# Redesigning an antibody against a TusA family sulfurtransferase

The starting design is an antibody Fv that sits across two helical stretches and a neighboring loop of its target, a TusA family sulfurtransferase from the TACK group of archaea. The structures and binding changes described here all come from computation, not from experiment.

Target sequence: MDIEKLDVRGKMCPLPVAFTKRKLDAMASGQLLEVTGEGELEFDNVQRWVKNQGHEVVEASRSGGEFKVLVKKR

Starting design: VH: EVQLVESGGGLVQPGGSLRLSCATSGYTLINTYMHWMRQAPGKGLEWVAGIIVEDGRTSYADSVKGRFTISVDKSKNTLYLQMNSLRAEDTAVYYCAREDWDFDRDPFSIKLVWGQGTLVTVSS VL: DIQMTQSPSSLSASVGDRVTITCRASQDIDFALNWYQQKPGKAPKLLIYYADTLLSGVPSRFSGSGSGTDYTLTISSLQPEDFATYYCQQIDEPPFTFGAGTKVEIK

Predicted complex (target, then binder):
Amino acid sequence: MDIEKLDVRGKMCPLPVAFTKRKLDAMASGQLLEVTGEGELEFDNVQRWVKNQGHEVVEASRSGGEFKVLVKKR
Amino acid sequence: EVQLVESGGGLVQPGGSLRLSCATSGYTLINTYMHWMRQAPGKGLEWVAGIIVEDGRTSYADSVKGRFTISVDKSKNTLYLQMNSLRAEDTAVYYCAREDWDFDRDPFSIKLVWGQGTLVTVSS
Amino acid sequence: DIQMTQSPSSLSASVGDRVTITCRASQDIDFALNWYQQKPGKAPKLLIYYADTLLSGVPSRFSGSGSGTDYTLTISSLQPEDFATYYCQQIDEPPFTFGAGTKVEIK
Repeated sequence: MDIEKLDVRGKMCPLPVAFTKRKLDAMASGQLLEVTGEGELEFDNVQRWVKNQGHEVVEASRSGGEFKVLVKKR
Repeated sequence: EVQLVESGGGLVQPGGSLRLSCATSGYTLINTYMHWMRQAPGKGLEWVAGIIVEDGRTSYADSVKGRFTISVDKSKNTLYLQMNSLRAEDTAVYYCAREDWDFDRDPFSIKLVWGQGTLVTVSS
Repeated sequence: DIQMTQSPSSLSASVGDRVTITCRASQDIDFALNWYQQKPGKAPKLLIYYADTLLSGVPSRFSGSGSGTDYTLTISSLQPEDFATYYCQQIDEPPFTFGAGTKVEIK
């Protein structure tokens, strides 16, 4: 099972969410996307948006100022 | 519904200071980025500074770093640009701009509103 | 800093012409680019954001395209109200730099 990857480190709002949407729109249902980014606001916004769209947040973590969000496309 | 009104421009000598204000209505504490742009007479657009309203992170053009400070007073719905050590090349119309986005709909669905501008002239 | 090279600096065109304006970024900006229209004495007006997304109320004759470092604004059939100066701006990372502008003049 391949996990698609998206790196949005260094990007400020709204780009982490915008790029996550663009990546997910190109994916098939059930595929996994790992989003790597920075910033607490950006971390919260990606998770909130993903959940609001009906995708699944499989895992979310922060370490050393970076975050990872594992998303399963609805 | 969002309106932006700049003020505080005027004539100042090189080395002087000015504080620009941008009054705005209907602030959201989430999903708002505020900017200052400028345009020298007869010249192109230049981005000067920006601030993420929610968390206060700021960024600046290299030409103004260390001289200009962007800030927001949320209680007054007002964006500021403190300009110190002014130079002739800072002469421009200064615009504030408000960028709102809506994560509940589409992150590519943004509103971007510019003010009418305020003229700053730096001359002996 | 990301430099934006906009071309041409000016062009002359007739009503009905197809007009193409380009911007090249000094590095990959992955669609993070806006297009603006500015008429004399007025604040700029946003036409297109994120390279290809037309703002509500902007006529459909305007379109944006491109990827990576190379982006294009196209006006499919120039109208009298389209004579203005056009700017691109990268929004990938601060400082959010503009192109130098393209003045579109009546022939």

Heavy-chain residues carry the prefix H:, light-chain residues L:, and target residues none. Numbering is sequential along each chain and follows no antibody scheme.

CDR-H3 covers much of the site. H:Trp101 lies against Cys13 and Pro14, while H:Phe103, H:Pro107 and H:Phe108 spread over the helices around Val17, Ala18 and Trp49. The light chain meets Leu15, Ala18 and Arg22. H:Tyr33, H:Ile52 and L:Pro94 gather around Met12, and salt bridges join H:Arg57 to Glu42 and L:Asp92 to Lys11. Each candidate is made from the working design, the best one at that point, and compared with it.

1. Do H:Asn31Met, H:Asp55Asn and H:Arg57Tyr make the complex less stable? Yes, it is predicted to be less stable. Originally H:Asn31 grazes Arg48, H:Asp55 grazes Leu41, and H:Arg57 pairs with Glu42. The candidate has no reliable pose, so its contacts are unknown. Tyrosine cannot supply the positive charge for that salt bridge, a plausible cause, though the swaps cannot be separated.

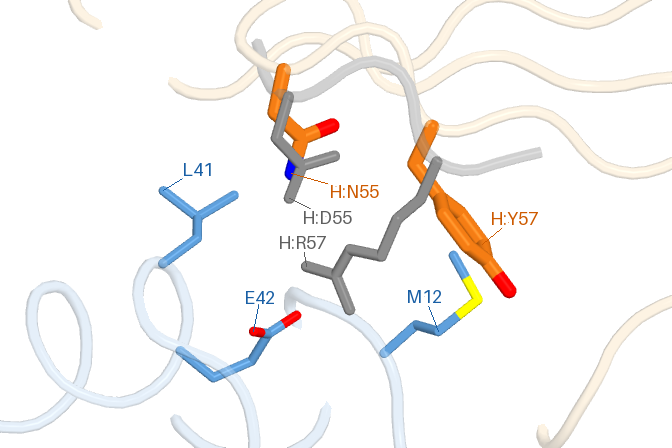
H:Arg57Tyr and H:Asp55Asn near Met12, Leu41 and Glu42, with old side chains gray, new ones orange and target residues blue. The close-ups each come from a single predicted structure, whose polar contacts are dashed; the text follows the consensus of the predictions, so the two can differ.

2. Do H:Arg57Gly and H:Phe103Trp leave the target bound more firmly? No, less firmly, by prediction. Again the pose is too uncertain to read. Glycine gives up the charge facing Glu42, and tryptophan adds bulk where H:Phe103 rests against Pro14, Val17 and Asn45. Either could be responsible.

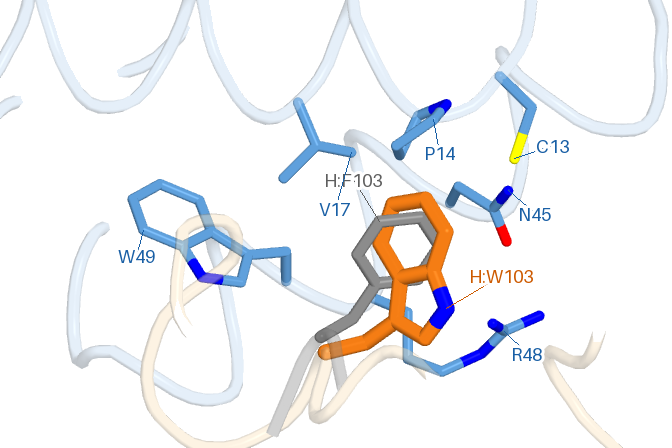
H:Phe103Trp with Pro14, Val17, Asn45 and Trp49.

3. Is H:Phe103Val tolerated without loss of affinity? Yes, and predicted affinity even improves. Valine reaches Pro14, Val17 and Asn45 just as the ring does, and neighboring H:Asp104 gains a backbone hydrogen bond to Asn52. The smaller hydrophobic side chain may let the loop settle more snugly against the helix. The swap joins the working design.

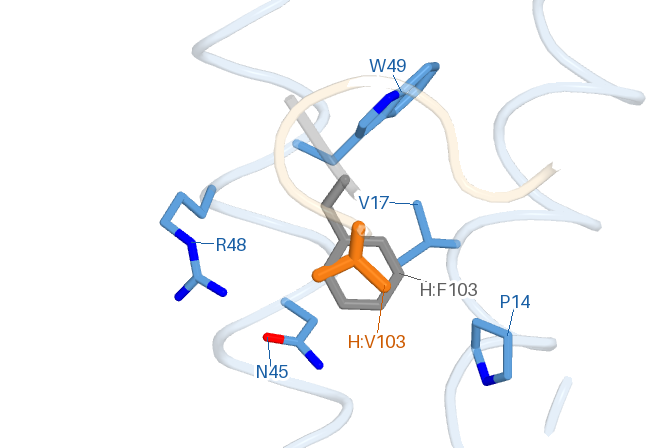
H:Phe103Val with Pro14, Val17 and Asn45.

4. Would you keep or drop a candidate with L:Ala32Val, L:Tyr50Phe and L:Thr53Asn? Keep it; modelled binding improves. Alanine at L:32 contacts only Phe19, whereas valine also reaches Leu15. L:Phe50 preserves the tyrosine's contacts with Leu15 and Ala18, and neither residue at L:53 consistently meets the target. A better fit to this hydrophobic patch is a likely explanation, though no swap is tested alone. All three carry forward.

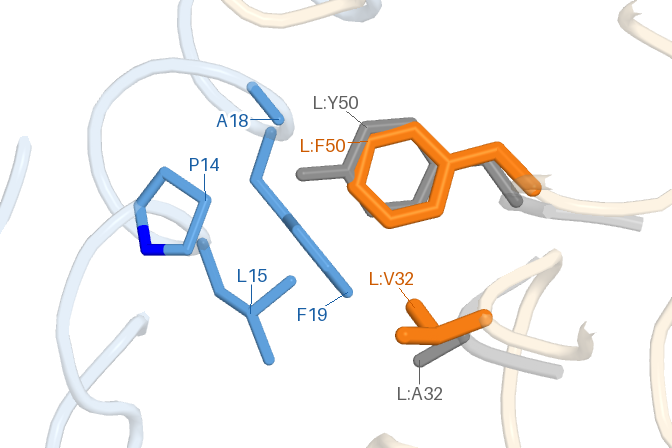
L:Tyr50Phe and L:Ala32Val with Leu15, Ala18 and Phe19.

5. Are H:Val103Phe, H:Arg105Thr, H:Leu112Gln and L:Asn53Thr good or bad for binding? Neither, the prediction says. Valine at H:103 now rests only on Asn45, and phenylalanine adds Pro14 and Val17. H:Thr105 makes a backbone hydrogen bond to Gln53, which arginine only skims, and H:Tyr33 picks up Cys13 and Pro14. H:112 and L:53 stay out of the interface. The extra contacts bring no net gain, and the working design stands.

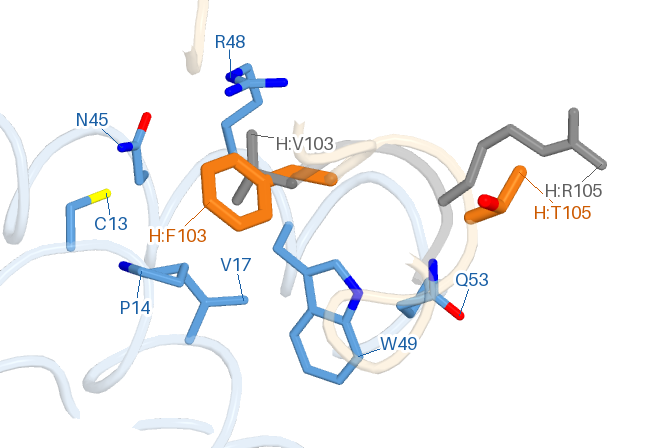
H:Val103Phe and H:Arg105Thr with Pro14, Val17, Asn45 and Gln53.

6. Do H:Arg105Thr, L:Val32Ala, L:Asn53Thr and L:Leu55Gln destabilize the association? Yes, computed stability falls. Alanine hardly reaches Leu15 and Phe19, where valine sits firmly, and L:Phe31 also loses Phe19. L:53 and L:55 remain clear of the target. There are gains, including a backbone hydrogen bond from H:Thr105 to Trp49 and a salt bridge from L:Asp52 to Arg22, but they evidently fall short. Both threonines also appear in the neutral fifth candidate, which makes shrinking L:32 the leading suspect.

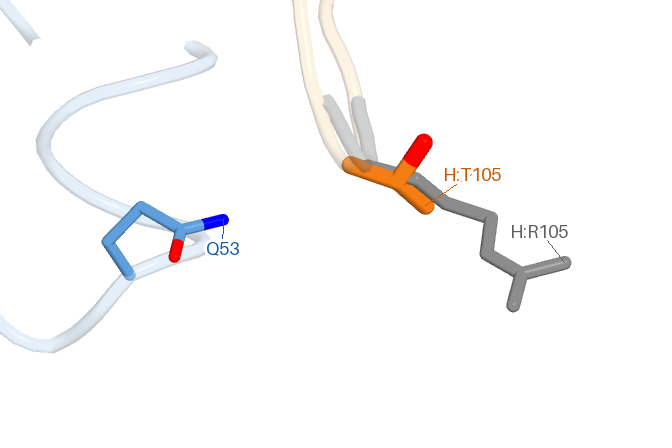
H:Arg105Thr beside Gln53.

7. With H:Phe108Leu, is the target held more firmly? No, the predicted hold is weaker. Both side chains lie against Ala18 and Lys21, so a change of partners does not explain it. A broad, flat ring may cover this helix surface better than a smaller aliphatic group. Phenylalanine stays.

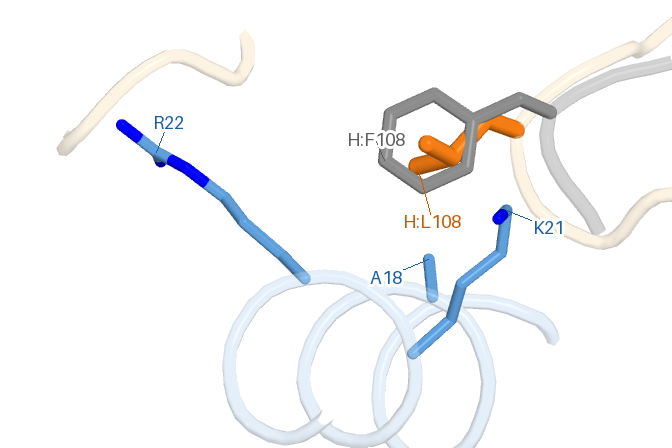
H:Phe108Leu with Ala18, Lys21 and Arg22.

8. Can the design take H:Pro107His and L:Asp30Phe without losing affinity? Yes, and computed affinity rises. Proline sits against Val17, Ala18, Lys21 and Trp49, while histidine only brushes Trp49 and Gln53. The rest of CDR-H3 engages differently: H:Phe108 leaves Lys21, H:Trp101 hydrogen-bonds to Asn45, and H:Val103 gains Trp49 and a backbone hydrogen bond to Asn52. At L:30, an aromatic ring replaces a carboxylate against Phe19, a more natural match. A freer loop and better hydrophobic pairing could each contribute, and both swaps are kept.

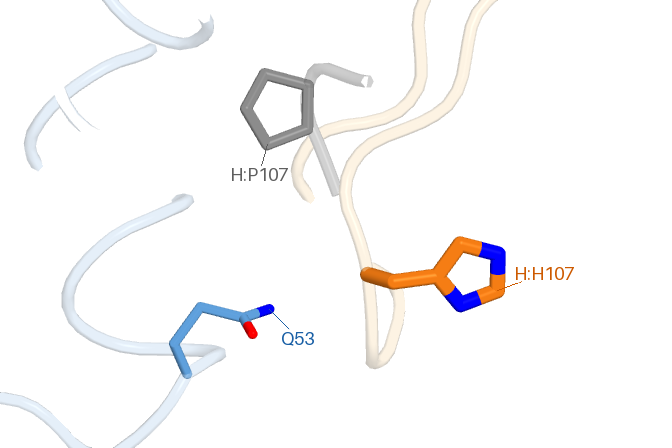
H:Pro107His near Gln53, with the previous binder overlaid on the new pose.

9. Is H:Trp101Asn one to keep or to drop? Drop it; binding is expected to suffer. Tryptophan covers Cys13 and Pro14 while hydrogen-bonding to Asn45, and asparagine retains only Pro14. H:Asp104 gains contact with Arg48, but H:Val103 loses Trp49 and its bond to Asn52. The indole, with a wide face and a hydrogen-bond donor, seems to anchor the surrounding loop as well.

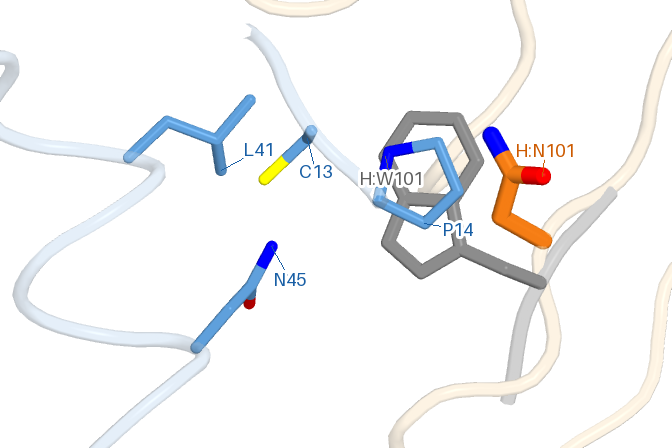
H:Trp101Asn with Cys13, Pro14 and Asn45.

10. Good or bad for binding: H:Glu99Asp with L:Phe30Asp? Bad, as modelled. Shortening H:99 removes a marginal touch on Pro14. Aspartate at L:30 still meets Phe19, but offers a charged group to a nonpolar ring. This fits the idea that L:Phe30 helps the eighth candidate, although the H:99 swap prevents a clean test.

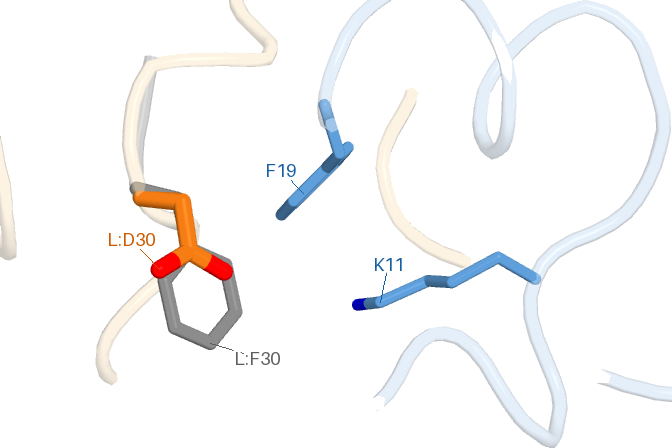
L:Phe30Asp with Lys11 and Phe19.

11. Does the complex lose stability with H:Asp102Asn, H:Arg105Asp, H:His107Gly and L:Ile91Val? No, it is predicted to become more stable. H:102 remains away from the target, and H:105 keeps the backbone hydrogen bond it now makes to Gln53, despite the reversed charge. H:107 still grazes Trp49 and Gln53, and L:91 still grazes Leu15. These contacts do not explain the gain, though glycine might ease the loop's turn. All four swaps enter the working design.

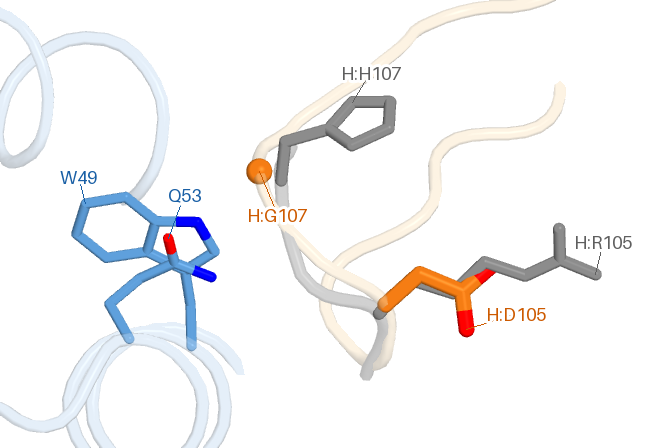
H:Arg105Asp and H:His107Gly with Trp49 and Gln53.

12. Do H:Trp101Gln and L:Asp92Ile tighten the grip on the target? No, the predicted grip is far weaker. Glutamine keeps Pro14 and hydrogen-bonds to the Cys13 backbone, but lacks tryptophan's bond to Asn45, and H:Val103 again loses its bond to Asn52. Isoleucine trades the Lys11 salt bridge for glancing contacts with Lys11, Leu15 and Phe19. H:Asn31 picks up Asn45 and L:Phe50 reaches Pro14, apparently poor compensation for disturbing an anchor on each chain.

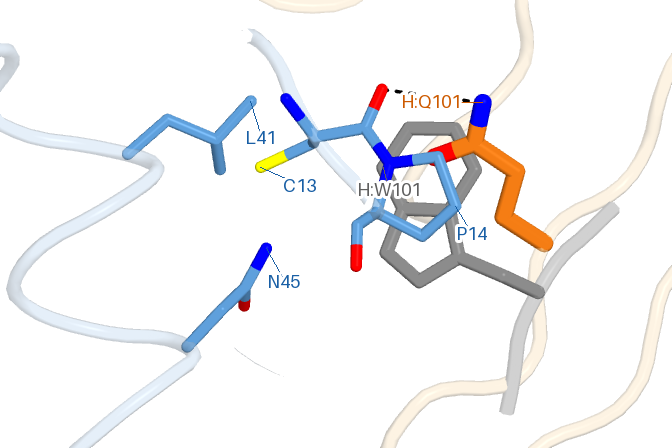
H:Trp101Gln with Cys13, Pro14 and Asn45.

13. Does affinity survive H:Arg57Asp, L:Phe30Met and L:Phe31Met? No, much of the predicted affinity is lost. Aspartate at H:57 has the same charge as Glu42, and the salt bridge disappears. L:Met30 still meets Phe19, but L:Met31 holds only Arg22, where phenylalanine also spans Ala18 and Phe19. Both the lost charge pairing and the thinner hydrophobic cover probably matter.

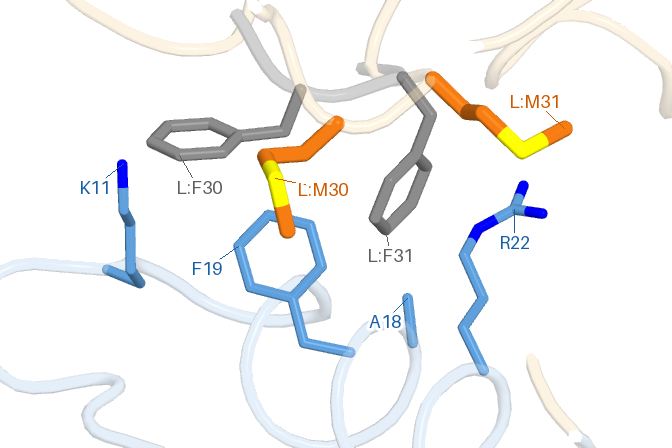
L:Phe31Met and L:Phe30Met with Ala18, Phe19 and Arg22.

14. Would you keep H:Asp104Ser with L:Phe31Leu, or drop them? Drop them; modelled binding suffers badly. H:Asp104 forms a salt bridge with Arg48 and hydrogen-bonds to Asn52 through side chain and backbone, while serine makes no lasting contact. Nearby, H:Val103 loses Asn45, H:Asp105 loses Gln53 and H:Ile110 loses Pro14. Leucine at L:31, like methionine, retains only Arg22. Backbone hydrogen bonds appear from H:Gly107 to Trp49 and from L:Phe30 to Arg22, but seem unable to offset the damage on both chains.

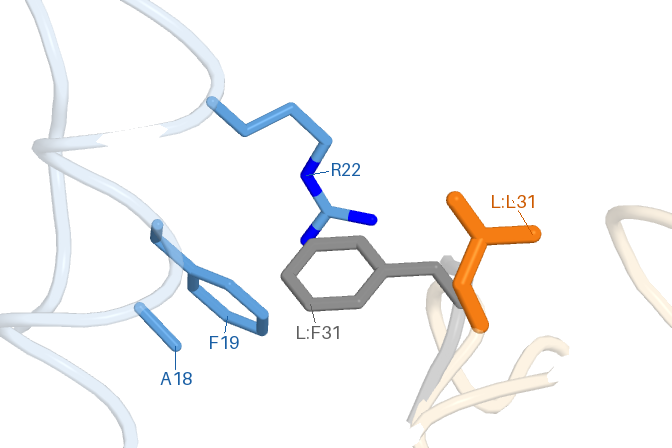
L:Phe31Leu with Ala18, Phe19 and Arg22.

15. Is H:Asn31Asp good or bad for binding? Neither; the prediction hardly moves. Asparagine skims Asn45 and Arg48, whereas aspartate forms a salt bridge with Arg48, and H:Val103 shifts from Asn45 to Arg48. That arginine already has a partner in H:Asp104 in the working design, so another carboxylate may gain little beyond the cost of shedding its water. The swap is not adopted.

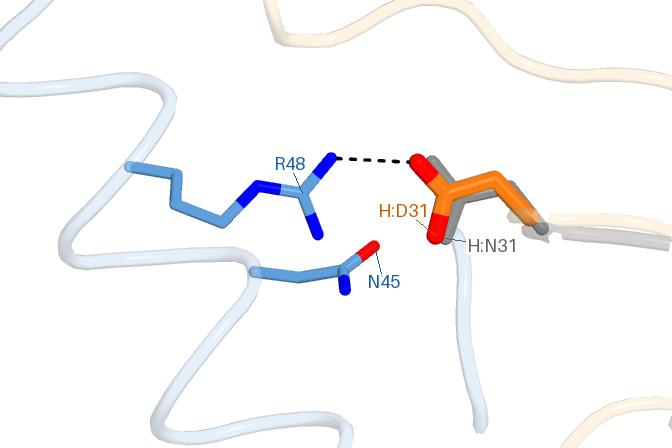
H:Asn31Asp with Asn45 and Arg48.

16. Do H:Tyr33Ile, H:Arg57Pro and H:Phe108Val make the association less stable? Yes, far less stable in the model. Tyrosine at H:33 lightly meets Met12 and Cys13, and isoleucine only Cys13. Proline at H:57 rests on Met12 but forfeits the Glu42 salt bridge. H:Val108 keeps the ring's current partners, Pro14, Val17 and Ala18, with less surface to offer. H:Asp104 gains a backbone hydrogen bond to Trp49, yet H:Trp101 and H:Val103 lose their hydrogen bonds, suggesting that the disturbance spreads through CDR-H3.

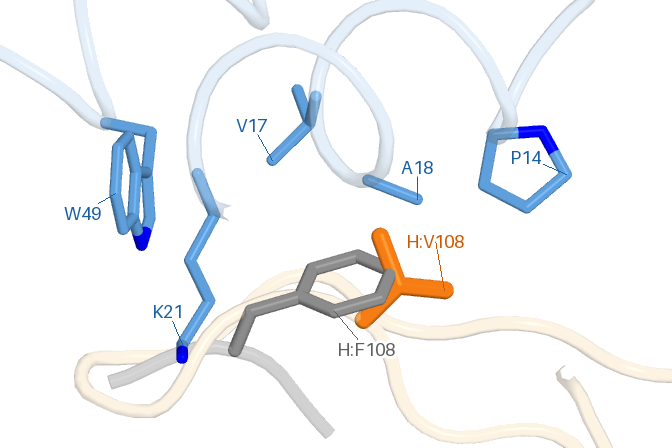
H:Phe108Val with Pro14, Val17 and Ala18.

17. Is the target bound more firmly with L:Phe30Ile and L:Phe50Trp? No, much less firmly, according to the prediction. Isoleucine still meets Phe19, though without an aromatic face. Tryptophan keeps Leu15 and Ala18 and adds Pro14, but the backbone hydrogen bond from L:50 to Arg22 goes. The larger ring may push the light chain out of position, although these contacts only partly explain so large a drop.

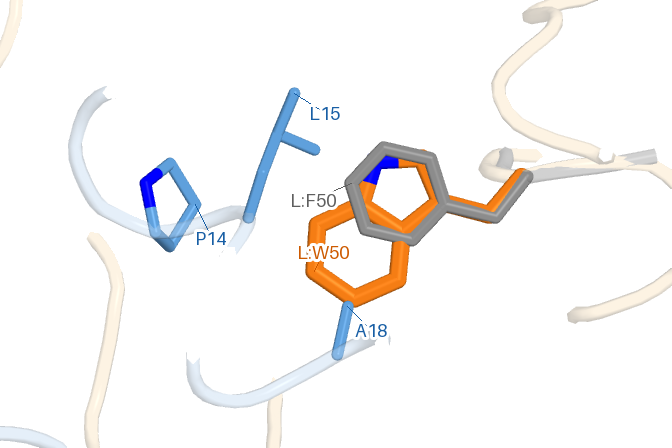
L:Phe50Trp with Pro14, Leu15 and Ala18.

The best design overall is the eleventh candidate, which has a confidently modelled interface and is predicted to bind far better than the start. It carries H:Asp102Asn, H:Phe103Val, H:Arg105Asp, H:Pro107Gly, L:Asp30Phe, L:Ala32Val, L:Tyr50Phe, L:Thr53Asn and L:Ile91Val.

Final design: VH: EVQLVESGGGLVQPGGSLRLSCATSGYTLINTYMHWMRQAPGKGLEWVAGIIVEDGRTSYADSVKGRFTISVDKSKNTLYLQMNSLRAEDTAVYYCAREDWNVDDDGFSIKLVWGQGTLVTVSS VL: DIQMTQSPSSLSASVGDRVTITCRASQDIFFVLNWYQQKPGKAPKLLIYFADNLLSGVPSRFSGSGSGTDYTLTISSLQPEDFATYYCQQVDEPPFTFGAGTKVEIK

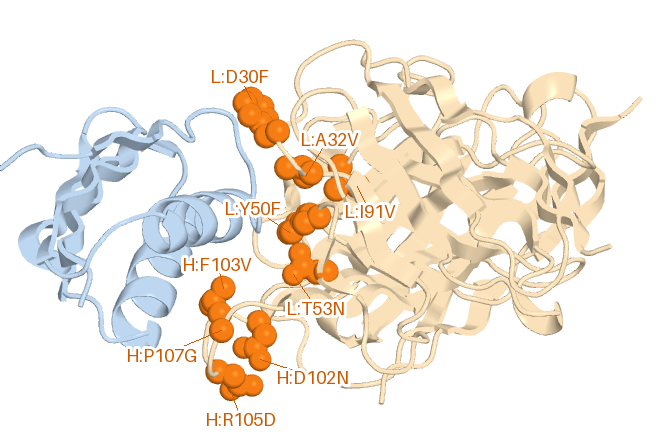
The final complex, with the target pale blue, the binder pale orange and side chains that differ from the start as orange spheres.

So what does this target want? In CDR-H3, the predictions favor tryptophan at H:101 to cover Cys13 and Pro14 and bond to Asn45, compact valine at H:103, and phenylalanine at H:108 over Pro14, Val17 and Ala18. These preferences have the clearest support, since each position is tested by a lone swap. The best design also has glycine at H:107 and backbone hydrogen bonds from this loop to Asn52 and Gln53.

The remaining preferences are inferred from grouped swaps. Over Leu15, Ala18 and Phe19, the predictions favor a close-fitting hydrophobic surface, with phenylalanine at L:30, L:31 and L:50 and valine at L:32. Around it they favor complementary charges: H:Arg57 for Glu42, H:Asp104 for Arg48 and L:Asp92 for Lys11. Every candidate that replaces one of those charged residues is predicted to bind worse.

The changes to avoid, on these predictions, are breaking those salt bridges, putting a smaller polar residue at H:101, and trading the interface phenylalanines at H:108, L:30 or L:31 for nonaromatic side chains. Extra bulk at L:50 is also suspect, and another acid aimed at Arg48 offers no computed benefit.